Worked Steps at the Interface of an Hpt Domain and a Helical Minibinder

The binder in this document covers a helical face of its target, an Hpt domain-containing protein from Pseudomonadaceae. Hpt domains pass phosphoryl groups along bacterial signalling relays. Nothing described here has been made or tested in a laboratory: structures and outcomes alike are computed, and every binding effect is a prediction.

Target sequence: MSDALPDLDDDVLAALRELMQDDYPLLVDTFTRDAELRLRQLQSHLQDSDWRALRYSAHSFKGSCGNMGALALQELCLQVEVAADSADEATVRALLSQMHTDFQRVADRLRCA

Starting design, a minibinder of 80 residues: MKKIIKKLIEVLKRYAKIDKVVEASEEDEEKAEEYIKELEEIVEEIEEEEDEEKEKVYQLLRIIMNFADNMREYLREERN

The predicted pose of the binder on its target:
Amino acid sequence: MSDALPDLDDDVLAALRELMQDDYPLLVDTFTRDAELRLRQLQSHLQDSDWRALRYSAHSFKGSCGNMGALALQELCLQVEVAADSADEATVRALLSQMHTDFQRVADRLRCA
Amino acid sequence: MKKIIKKLIEVLKRYAKIDKVVEASEEDEEKAEEYIKELEEIVEEIEEEEDEEKEKVYQLLRIIMNFADNMREYLREERN
Repeated sequence: MSDALPDLDDDVLAALRELMQDDYPLLVDTFTRDAELRLRQLQSHLQDSDWRALRYSAHSFKGSCGNMGALALQELCLQVEVAADSADEATVRALLSQMHTDFQRVADRLRCA
Repeated sequence: MKKIIKKLIEVLKRYAKIDKVVEASEEDEEKAEEYIKELEEIVEEIEEEEDEEKEKVYQLLRIIMNFADNMREYLREERN
């Protein structure tokens, strides 16, 4: 934890900004809305104690975060995957709470970048 | 590679119209599936290129594919 990952990979975002030019804000907006849906999916699966669906959703979100350069969120997704494999409800609940907080900060930074 | 990037941006723009729909429908699921197939065809176009920016373009494609995959999965779950 003392070596926490940065919120964003600046090199990934710079490359995306170069490719997308004036359309980059649309990419950011779309990612933000997609992530909001994924966070709701994770919470729903936790509420249903559906550990297989929870792990699948965390794995999928991990890939999305990685491709967008959302490094801290990507790490949290990995931790959710691991906790879901153990059906560790308390850990997953804490991780999802942290993910919600971190996502708001990341979304604000993506919009300002 | 510029043509391929424009194709990806066009897919993203069409996807964004679905994402704004208030109620999900079977037509929206079919559109998400069409976008996935279109993206798969673009993968083949990227594979045929010998361009130093190939990996950057794959990155953008993977991001858009992640959106379409998630929307398709969400719409399938909502029907059940």

The covered face has an oily center, with target residues Leu16, Leu19, Met20, Leu26, Leu27 and Phe31. Charged residues surround it, among them Glu18, Asp23, Arg33, Asp34 and Arg38, and a more polar stretch runs through Gly66 and Asn67. The binder meets this face with two helices, helix 1 and helix 3. In each step, edits are tried on the working design and are kept only if predicted binding improves.

Step 1. Two neighbors on the binder's helix 3 change together: Lys56 to Ile and Gln59 to Arg. Does the pair help? Result: The edited design is expected to be a stronger binder, and both edits are kept. Lys56 rests on the target's Ala15 and Leu19 and forms a salt bridge with Glu18; Ile56 gives up the salt bridge and adds Leu16. Arg59 keeps Gln59's hydrogen bond to the backbone of Asn67, adds one to Gly66, and reaches Val12. Ile56 probably suits its oily neighbors better than a charged lysine, but the two contributions are not separated.

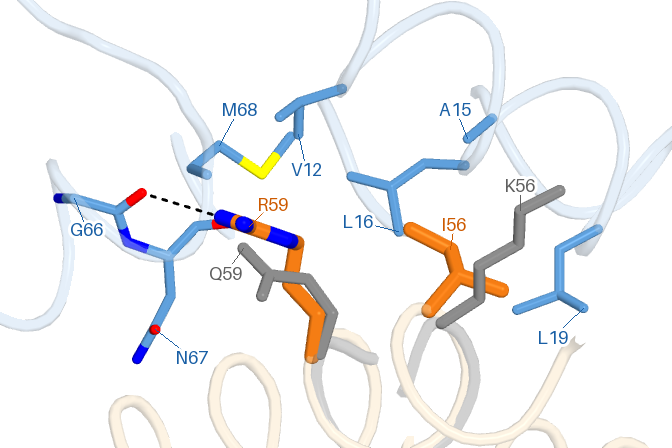
Binder edits Lys56 to Ile and Gln59 to Arg, with old side chains in gray, new ones in orange, and target residues Val12, Ala15, Leu16, Leu19, Gly66, Asn67 and Met68 in blue. Here and below, any dashes link polar atoms that lie close in one sampled model; some don't hold up in repeat predictions, and the text doesn't count them.

Step 2. What if two aliphatic side chains become aromatic, Leu12 to Phe on helix 1 and Ile63 to Phe on helix 3? Result: Predicted affinity decreases, and the working design stands. Phe12 keeps Leu12's contacts with the target's Leu26, Leu27 and Thr30 and adds Met20. Phe63 holds on to Asn67 but trades Leu16 and Met68 for Leu27 and Phe31. Nearby, the binder's Tyr15 loses Thr30 and Leu60 loses Leu27. The larger rings may displace these neighbors; which edit costs more is unclear.

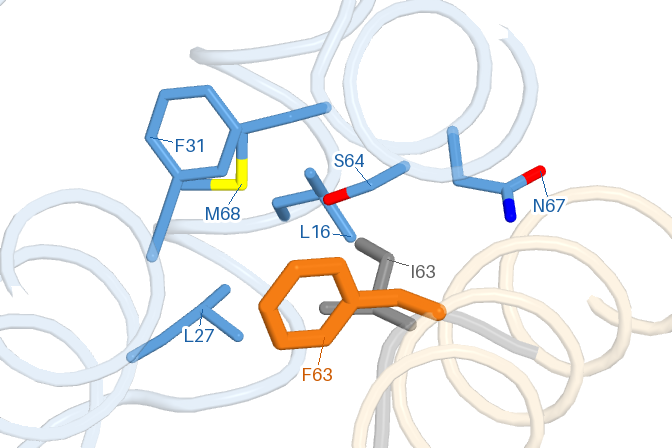
Binder edit Ile63 to Phe, with target residues Leu16, Leu27, Phe31, Ser64, Asn67 and Met68.

Step 3. Leu12 to Ile is a subtle change of shape, while Arg59 to Glu reverses a charge. How do they fare together? Result: The variant is computed to be strongly unfavorable and is set aside. Ile12 touches only Leu26 of the target, losing Leu27 and Thr30. Glu59 has little more than a glancing contact with Asn67, where Arg59 had two backbone hydrogen bonds. The binder's Lys13 also loses its salt bridge with Asp23. Losing arginine's hydrogen bonds is a likely part of the cost, though the pair does not isolate it.

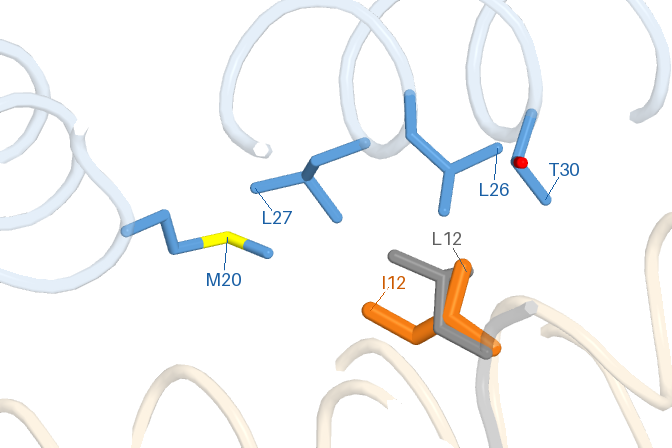
Binder edit Leu12 to Ile, with target residues Met20, Leu26, Leu27 and Thr30.

Step 4. Three helix 3 residues change at once: Arg59 to Phe, Ile63 to Ala and Asn70 to Tyr. Can the interface absorb it? Result: Predicted binding is greatly reduced, and none of the three is kept. Before the edits, Arg59 bonds to the backbone of Gly66 and Asn67, Ile63 covers Leu16, Asn67 and Met68, and Asn70 hydrogen-bonds to Asp34 and Gln41. Afterwards the model does not settle on a reliable placement, so no new contacts can be read. Alanine's small size probably leaves Ile63's place underfilled, but the blame cannot be divided.

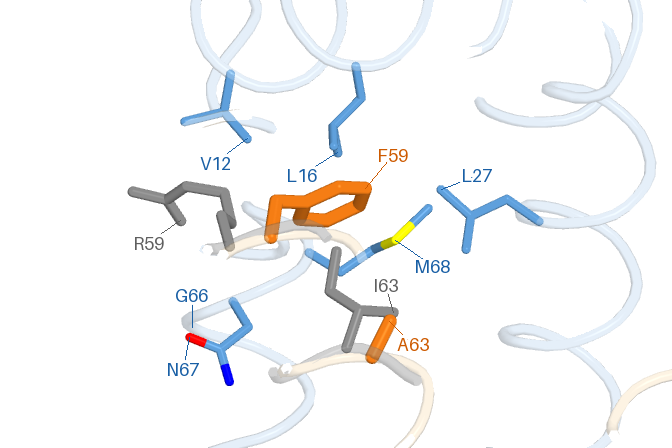
Binder edits Arg59 to Phe and Ile63 to Ala, with the variant laid onto the earlier design's pose and target residues Val12, Leu16, Leu27, Gly66, Asn67 and Met68.

Step 5. Would a longer acid on helix 1, Asp19 to Glu, pair well with a polar side chain on helix 3, Phe67 to Gln? Result: The edited design is expected to be a weaker binder, so Asp19 and Phe67 remain. Glu19 comes near the target's Asp34, a like charge. Gln67 gains a hydrogen bond to Thr30 but loses Leu27 and Phe31, both of which Phe67 covers. A polar side chain is probably a poor substitute beside those oily residues, though Glu19 may share the cost.

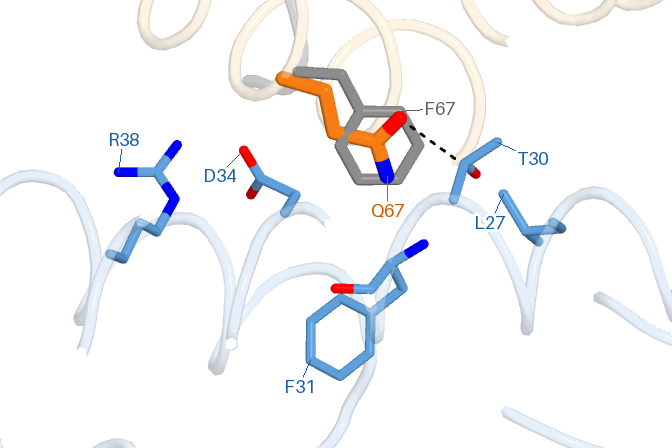
Binder edit Phe67 to Gln, with target residues Leu27, Thr30, Phe31, Asp34 and Arg38.

Step 6. On helix 3, Arg59 to Trp brings in a large aromatic ring while Phe67 to Leu removes one. Is that a fair exchange? Result: By the score this variant is far inferior, and the working design is unchanged. Trp59 reaches Val12, Ala15 and Leu16 and keeps a hydrogen bond to the backbone of Asn67, but loses the one to Gly66. The binder's Ile56 lets go of Ala15 and Leu16, perhaps crowded out by the bulky ring. Leu67 keeps Thr30, Phe31 and Asp34 but not Leu27, so both edits may contribute.

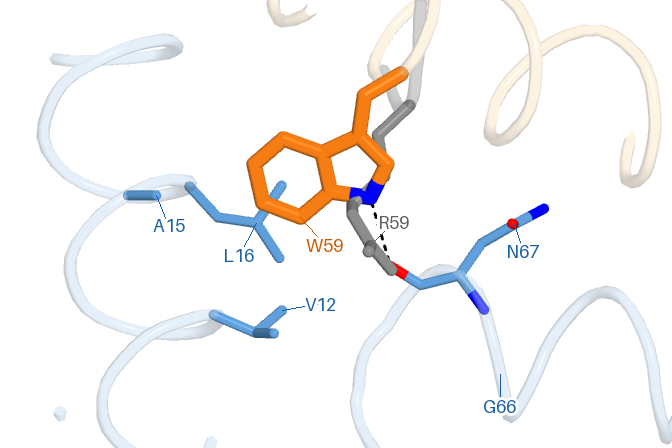
Binder edit Arg59 to Trp, with target residues Val12, Ala15, Leu16, Gly66 and Asn67.

Step 7. Both edits here are conservative: Lys13 to Arg on helix 1 and Phe67 to Tyr on helix 3. Do they pass unnoticed? Result: No, predicted binding is reduced, and neither is kept. Arg13 preserves the salt bridge with Asp23 and the contact with Leu26. Tyr67 stays against Thr30, Phe31 and Asp34 but loses Leu27. The added polar hydroxyl may sit poorly by the oily center, although a cost from Arg13 cannot be excluded.

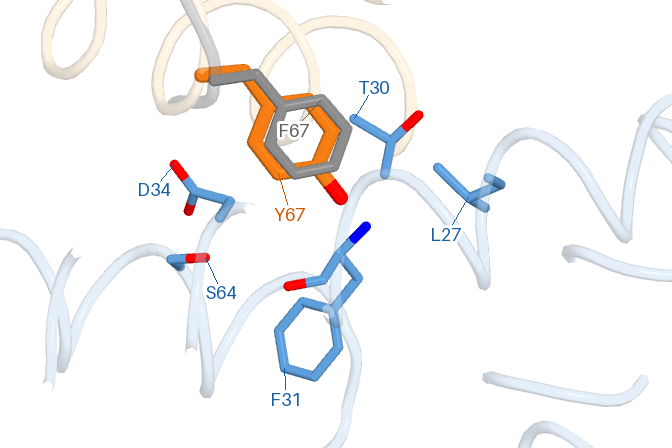
Binder edit Phe67 to Tyr, with target residues Leu27, Thr30, Phe31, Asp34 and Ser64.

Step 8. What happens when helix 1 becomes more polar, with Ile9 to His and Leu12 to Gln? Result: Predicted affinity decreases by a wide margin, and both edits are dropped. His9 still rests on the target's Asp23, as Ile9 does. Gln12 keeps Leu26 but loses Leu27 and Thr30, and the binder's Tyr15 also leaves Thr30. Polar Gln12 is probably a poor match for the leucines, but His9's share is not isolated.

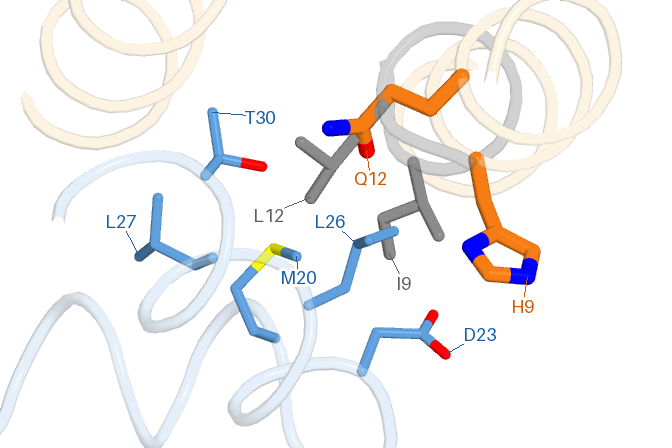
Binder edits Leu12 to Gln and Ile9 to His, with target residues Met20, Asp23, Leu26, Leu27 and Thr30.

Step 9. Two acids are replaced, Asp19 to Gln on helix 1 and Glu53 to Lys on helix 3. Does shedding negative charge matter? Result: The pair is computed to be favorable, and both edits join the working design. Asp19 only grazes the target's Arg33, whereas Gln19 lies against Arg33 and Thr30 and hydrogen-bonds to the backbone of Thr30. Residue 53 has only a slight contact with Leu19 before and after. Gln19's new hydrogen bond is the plainest likely reason, though Lys53 may also help.

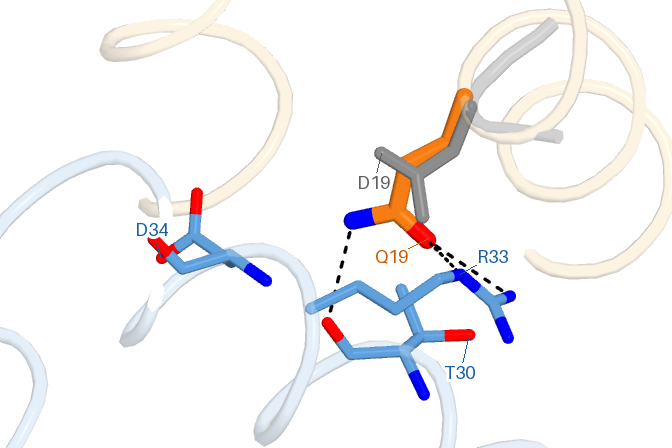
Binder edit Asp19 to Gln, with target residues Thr30, Arg33 and Asp34.

Step 10. Leu12 to Glu puts a charge on helix 1, and Tyr74 to Arg puts one near the end of helix 3. How does the interface respond? Result: The variant is expected to be a much weaker binder, and the working design holds. Glu12 loses Leu26, Leu27 and Thr30, retaining only a faint contact with Met20. Arg74 still rests on Leu37, as Tyr74 does. Gln19 also loses its hydrogen bond to Thr30. A negative charge probably fits badly among the target's leucines, but Arg74 is not cleared.

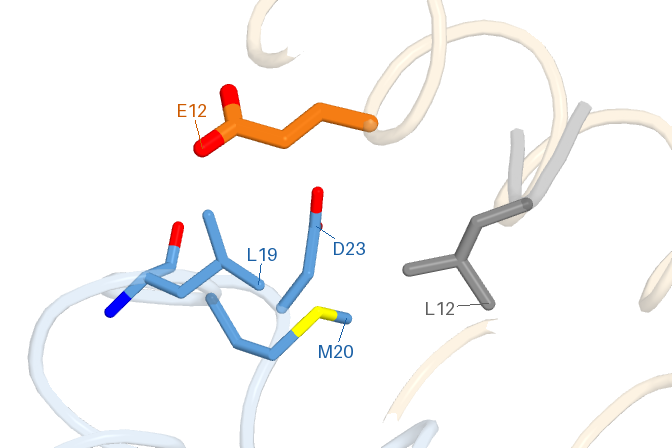
Binder edit Leu12 to Glu, with the old binder laid onto the new pose and target residues Leu19, Met20 and Asp23.

Step 11. Leu12 to Ile returns, now beside Lys53 to Trp on helix 3. Can a large ring make up for the change on helix 1? Result: Not by the prediction, which again favors the working design. Ile12 keeps Leu26 and Thr30 but loses Leu27. Trp53 gains contact with Glu18 and Leu19, where Lys53 has almost none. Isoleucine's different shape may explain the lost contact. The loss is milder than in Step 3, which hints that Glu59 did much of the harm there.

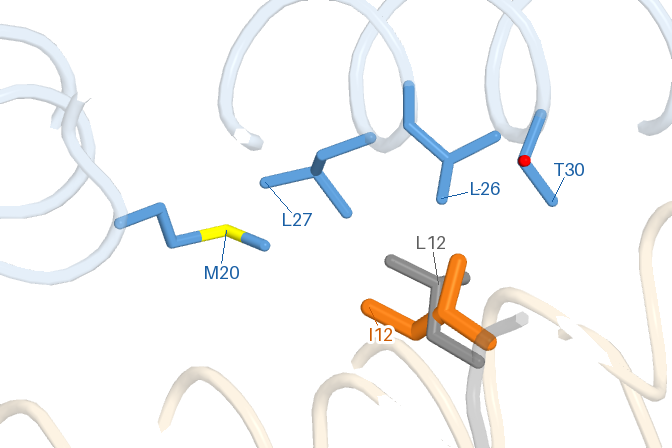
Binder edit Leu12 to Ile, with target residues Met20, Leu26, Leu27 and Thr30.

Step 12. Two asparagines on helix 3 give way to larger side chains, Asn66 to Leu and Asn70 to Tyr. Is more contact better? Result: Predicted binding is essentially unchanged, so the edits are not carried forward. Leu66 keeps the hydrogen bond from its own backbone to Arg38 and adds Gly63, but loses the bond to Asn67. Tyr70 exchanges a hydrogen bond to Asp34 for bonds to Gln41 and the backbone of Leu37, while the binder's Tyr74 loses Leu37. Gains and losses probably offset one another.

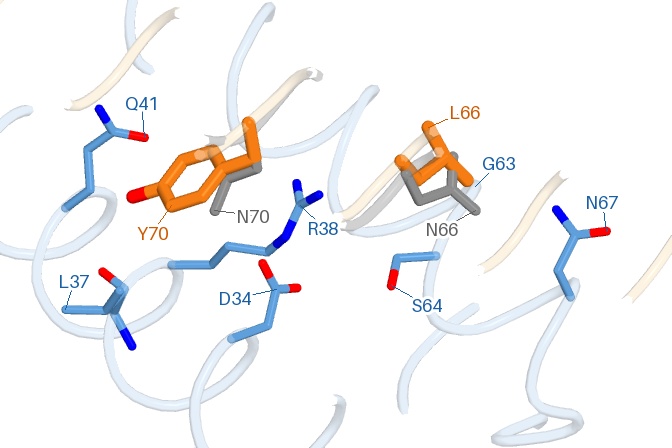
Binder edits Asn70 to Tyr and Asn66 to Leu, with target residues Asp34, Leu37, Arg38, Gln41, Gly63, Ser64 and Asn67.

Step 13. What if an aromatic ring enters helix 1 and another leaves helix 3, through Ile9 to Phe and Tyr74 to Leu? Result: This design is inferior by the score, and Ile9 and Tyr74 stay. Phe9 moves from Asp23 to Met20, and the binder's Lys13 loses its salt bridge with Asp23. Leu74 keeps Leu37 and adds Gln41. The lost charge pairing is a plausible reason, but the edits are not tested apart.

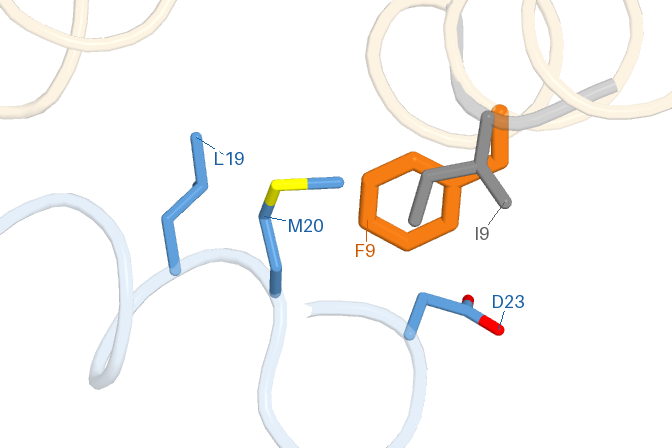
Binder edit Ile9 to Phe, with target residues Leu19, Met20 and Asp23.

Step 14. Three helix 3 residues at the margin change: Asp69 to Val, Glu77 to Lys and Arg79 to Leu. Can edits so far from the center count? Result: Predicted affinity increases, and all three are kept. Residues 69 and 79 have no lasting contact with the target in either version, and residue 77 merely brushes His45 in both. The contacts therefore do not explain the gain, nor show which edit matters.

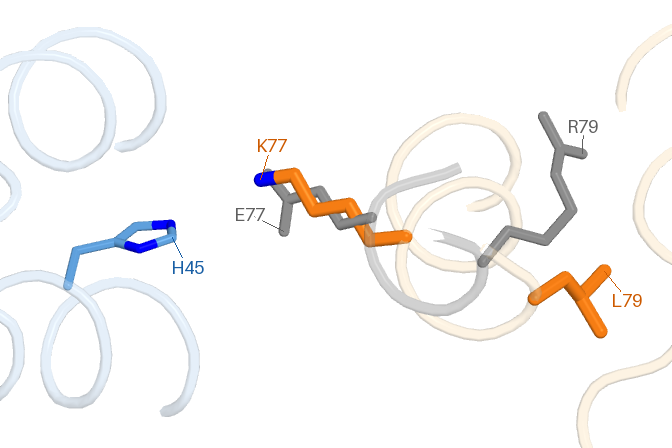
Binder edits Glu77 to Lys and Arg79 to Leu, with target residue His45.

Step 15. On helix 3, Arg62 to Met removes a charge and Glu73 to Pro inserts a proline. Does the helix tolerate both? Result: The variant is predicted to bind less well, and it is not adopted. Arg62 hydrogen-bonds to Asn67, while Met62 scarcely meets it. Pro73 loses a faint contact with Tyr56, and the binder's Tyr74 shifts from Leu37 to Tyr56. Proline tends to disrupt helices, so it may add to the loss of Arg62's bond.

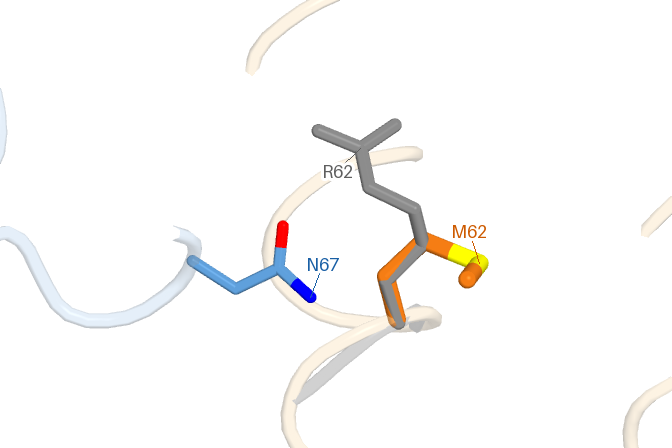
Binder edit Arg62 to Met, with target residue Asn67.

Step 16. Two prolines enter the loop after helix 1, Val22 to Pro and Ala24 to Pro. Does the loop's makeup matter here? Result: The prediction shows no real change, and the working design remains as it was. Neither position has a lasting contact with the target before or after, which is consistent with the flat outcome.

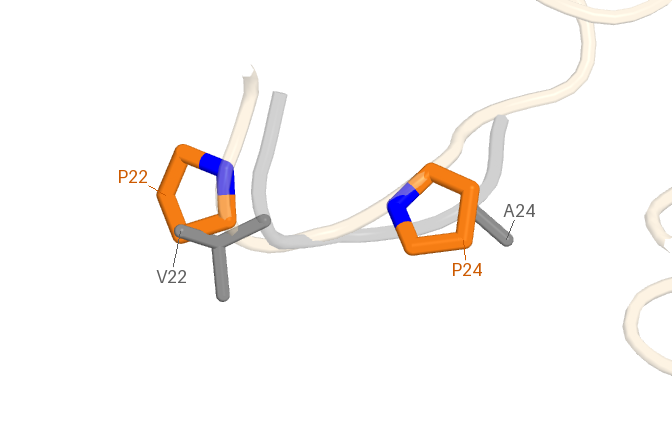
Binder edits Val22 to Pro and Ala24 to Pro, with no target residue close enough to be drawn.

The best design overall is thus the one from Step 14. It combines Ile56, Arg59, Gln19, Lys53, Val69, Lys77 and Leu79, and is expected to be a much stronger binder than the starting design.

Final design: MKKIIKKLIEVLKRYAKIQKVVEASEEDEEKAEEYIKELEEIVEEIEEEEDEKKEIVYRLLRIIMNFAVNMREYLRKELN

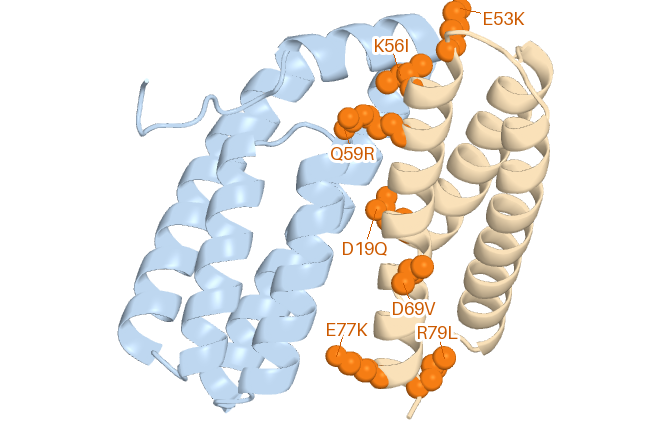
The whole final complex, with the target in pale blue, the binder in pale orange, and the side chains that differ from the start as orange spheres.

What does this target want from a binder? For its oily center, the predictions favor Leu12 and Phe67. Phe, Ile, Gln and Glu at position 12 all belong to weaker variants, as do Gln, Leu and Tyr at position 67, though always alongside other edits. Ile56 and Ile63 suit the neighboring oily surface. Around Gly66 and Asn67, a side chain that hydrogen-bonds is favored: Arg59 does so, and Glu, Phe and Trp there all appear in much weaker designs. Arg62 also bonds to Asn67. At the charged edge, Lys13 pairs with Asp23, and Gln19 looks preferable to an acid near Thr30 and Arg33. Positions 66 and 70 seem more forgiving. The predictions advise against polar or charged side chains at position 12, and against giving up Arg59's hydrogen bonds for bulk. The gain from the edits at 69, 77 and 79 remains unexplained, so it offers no general rule.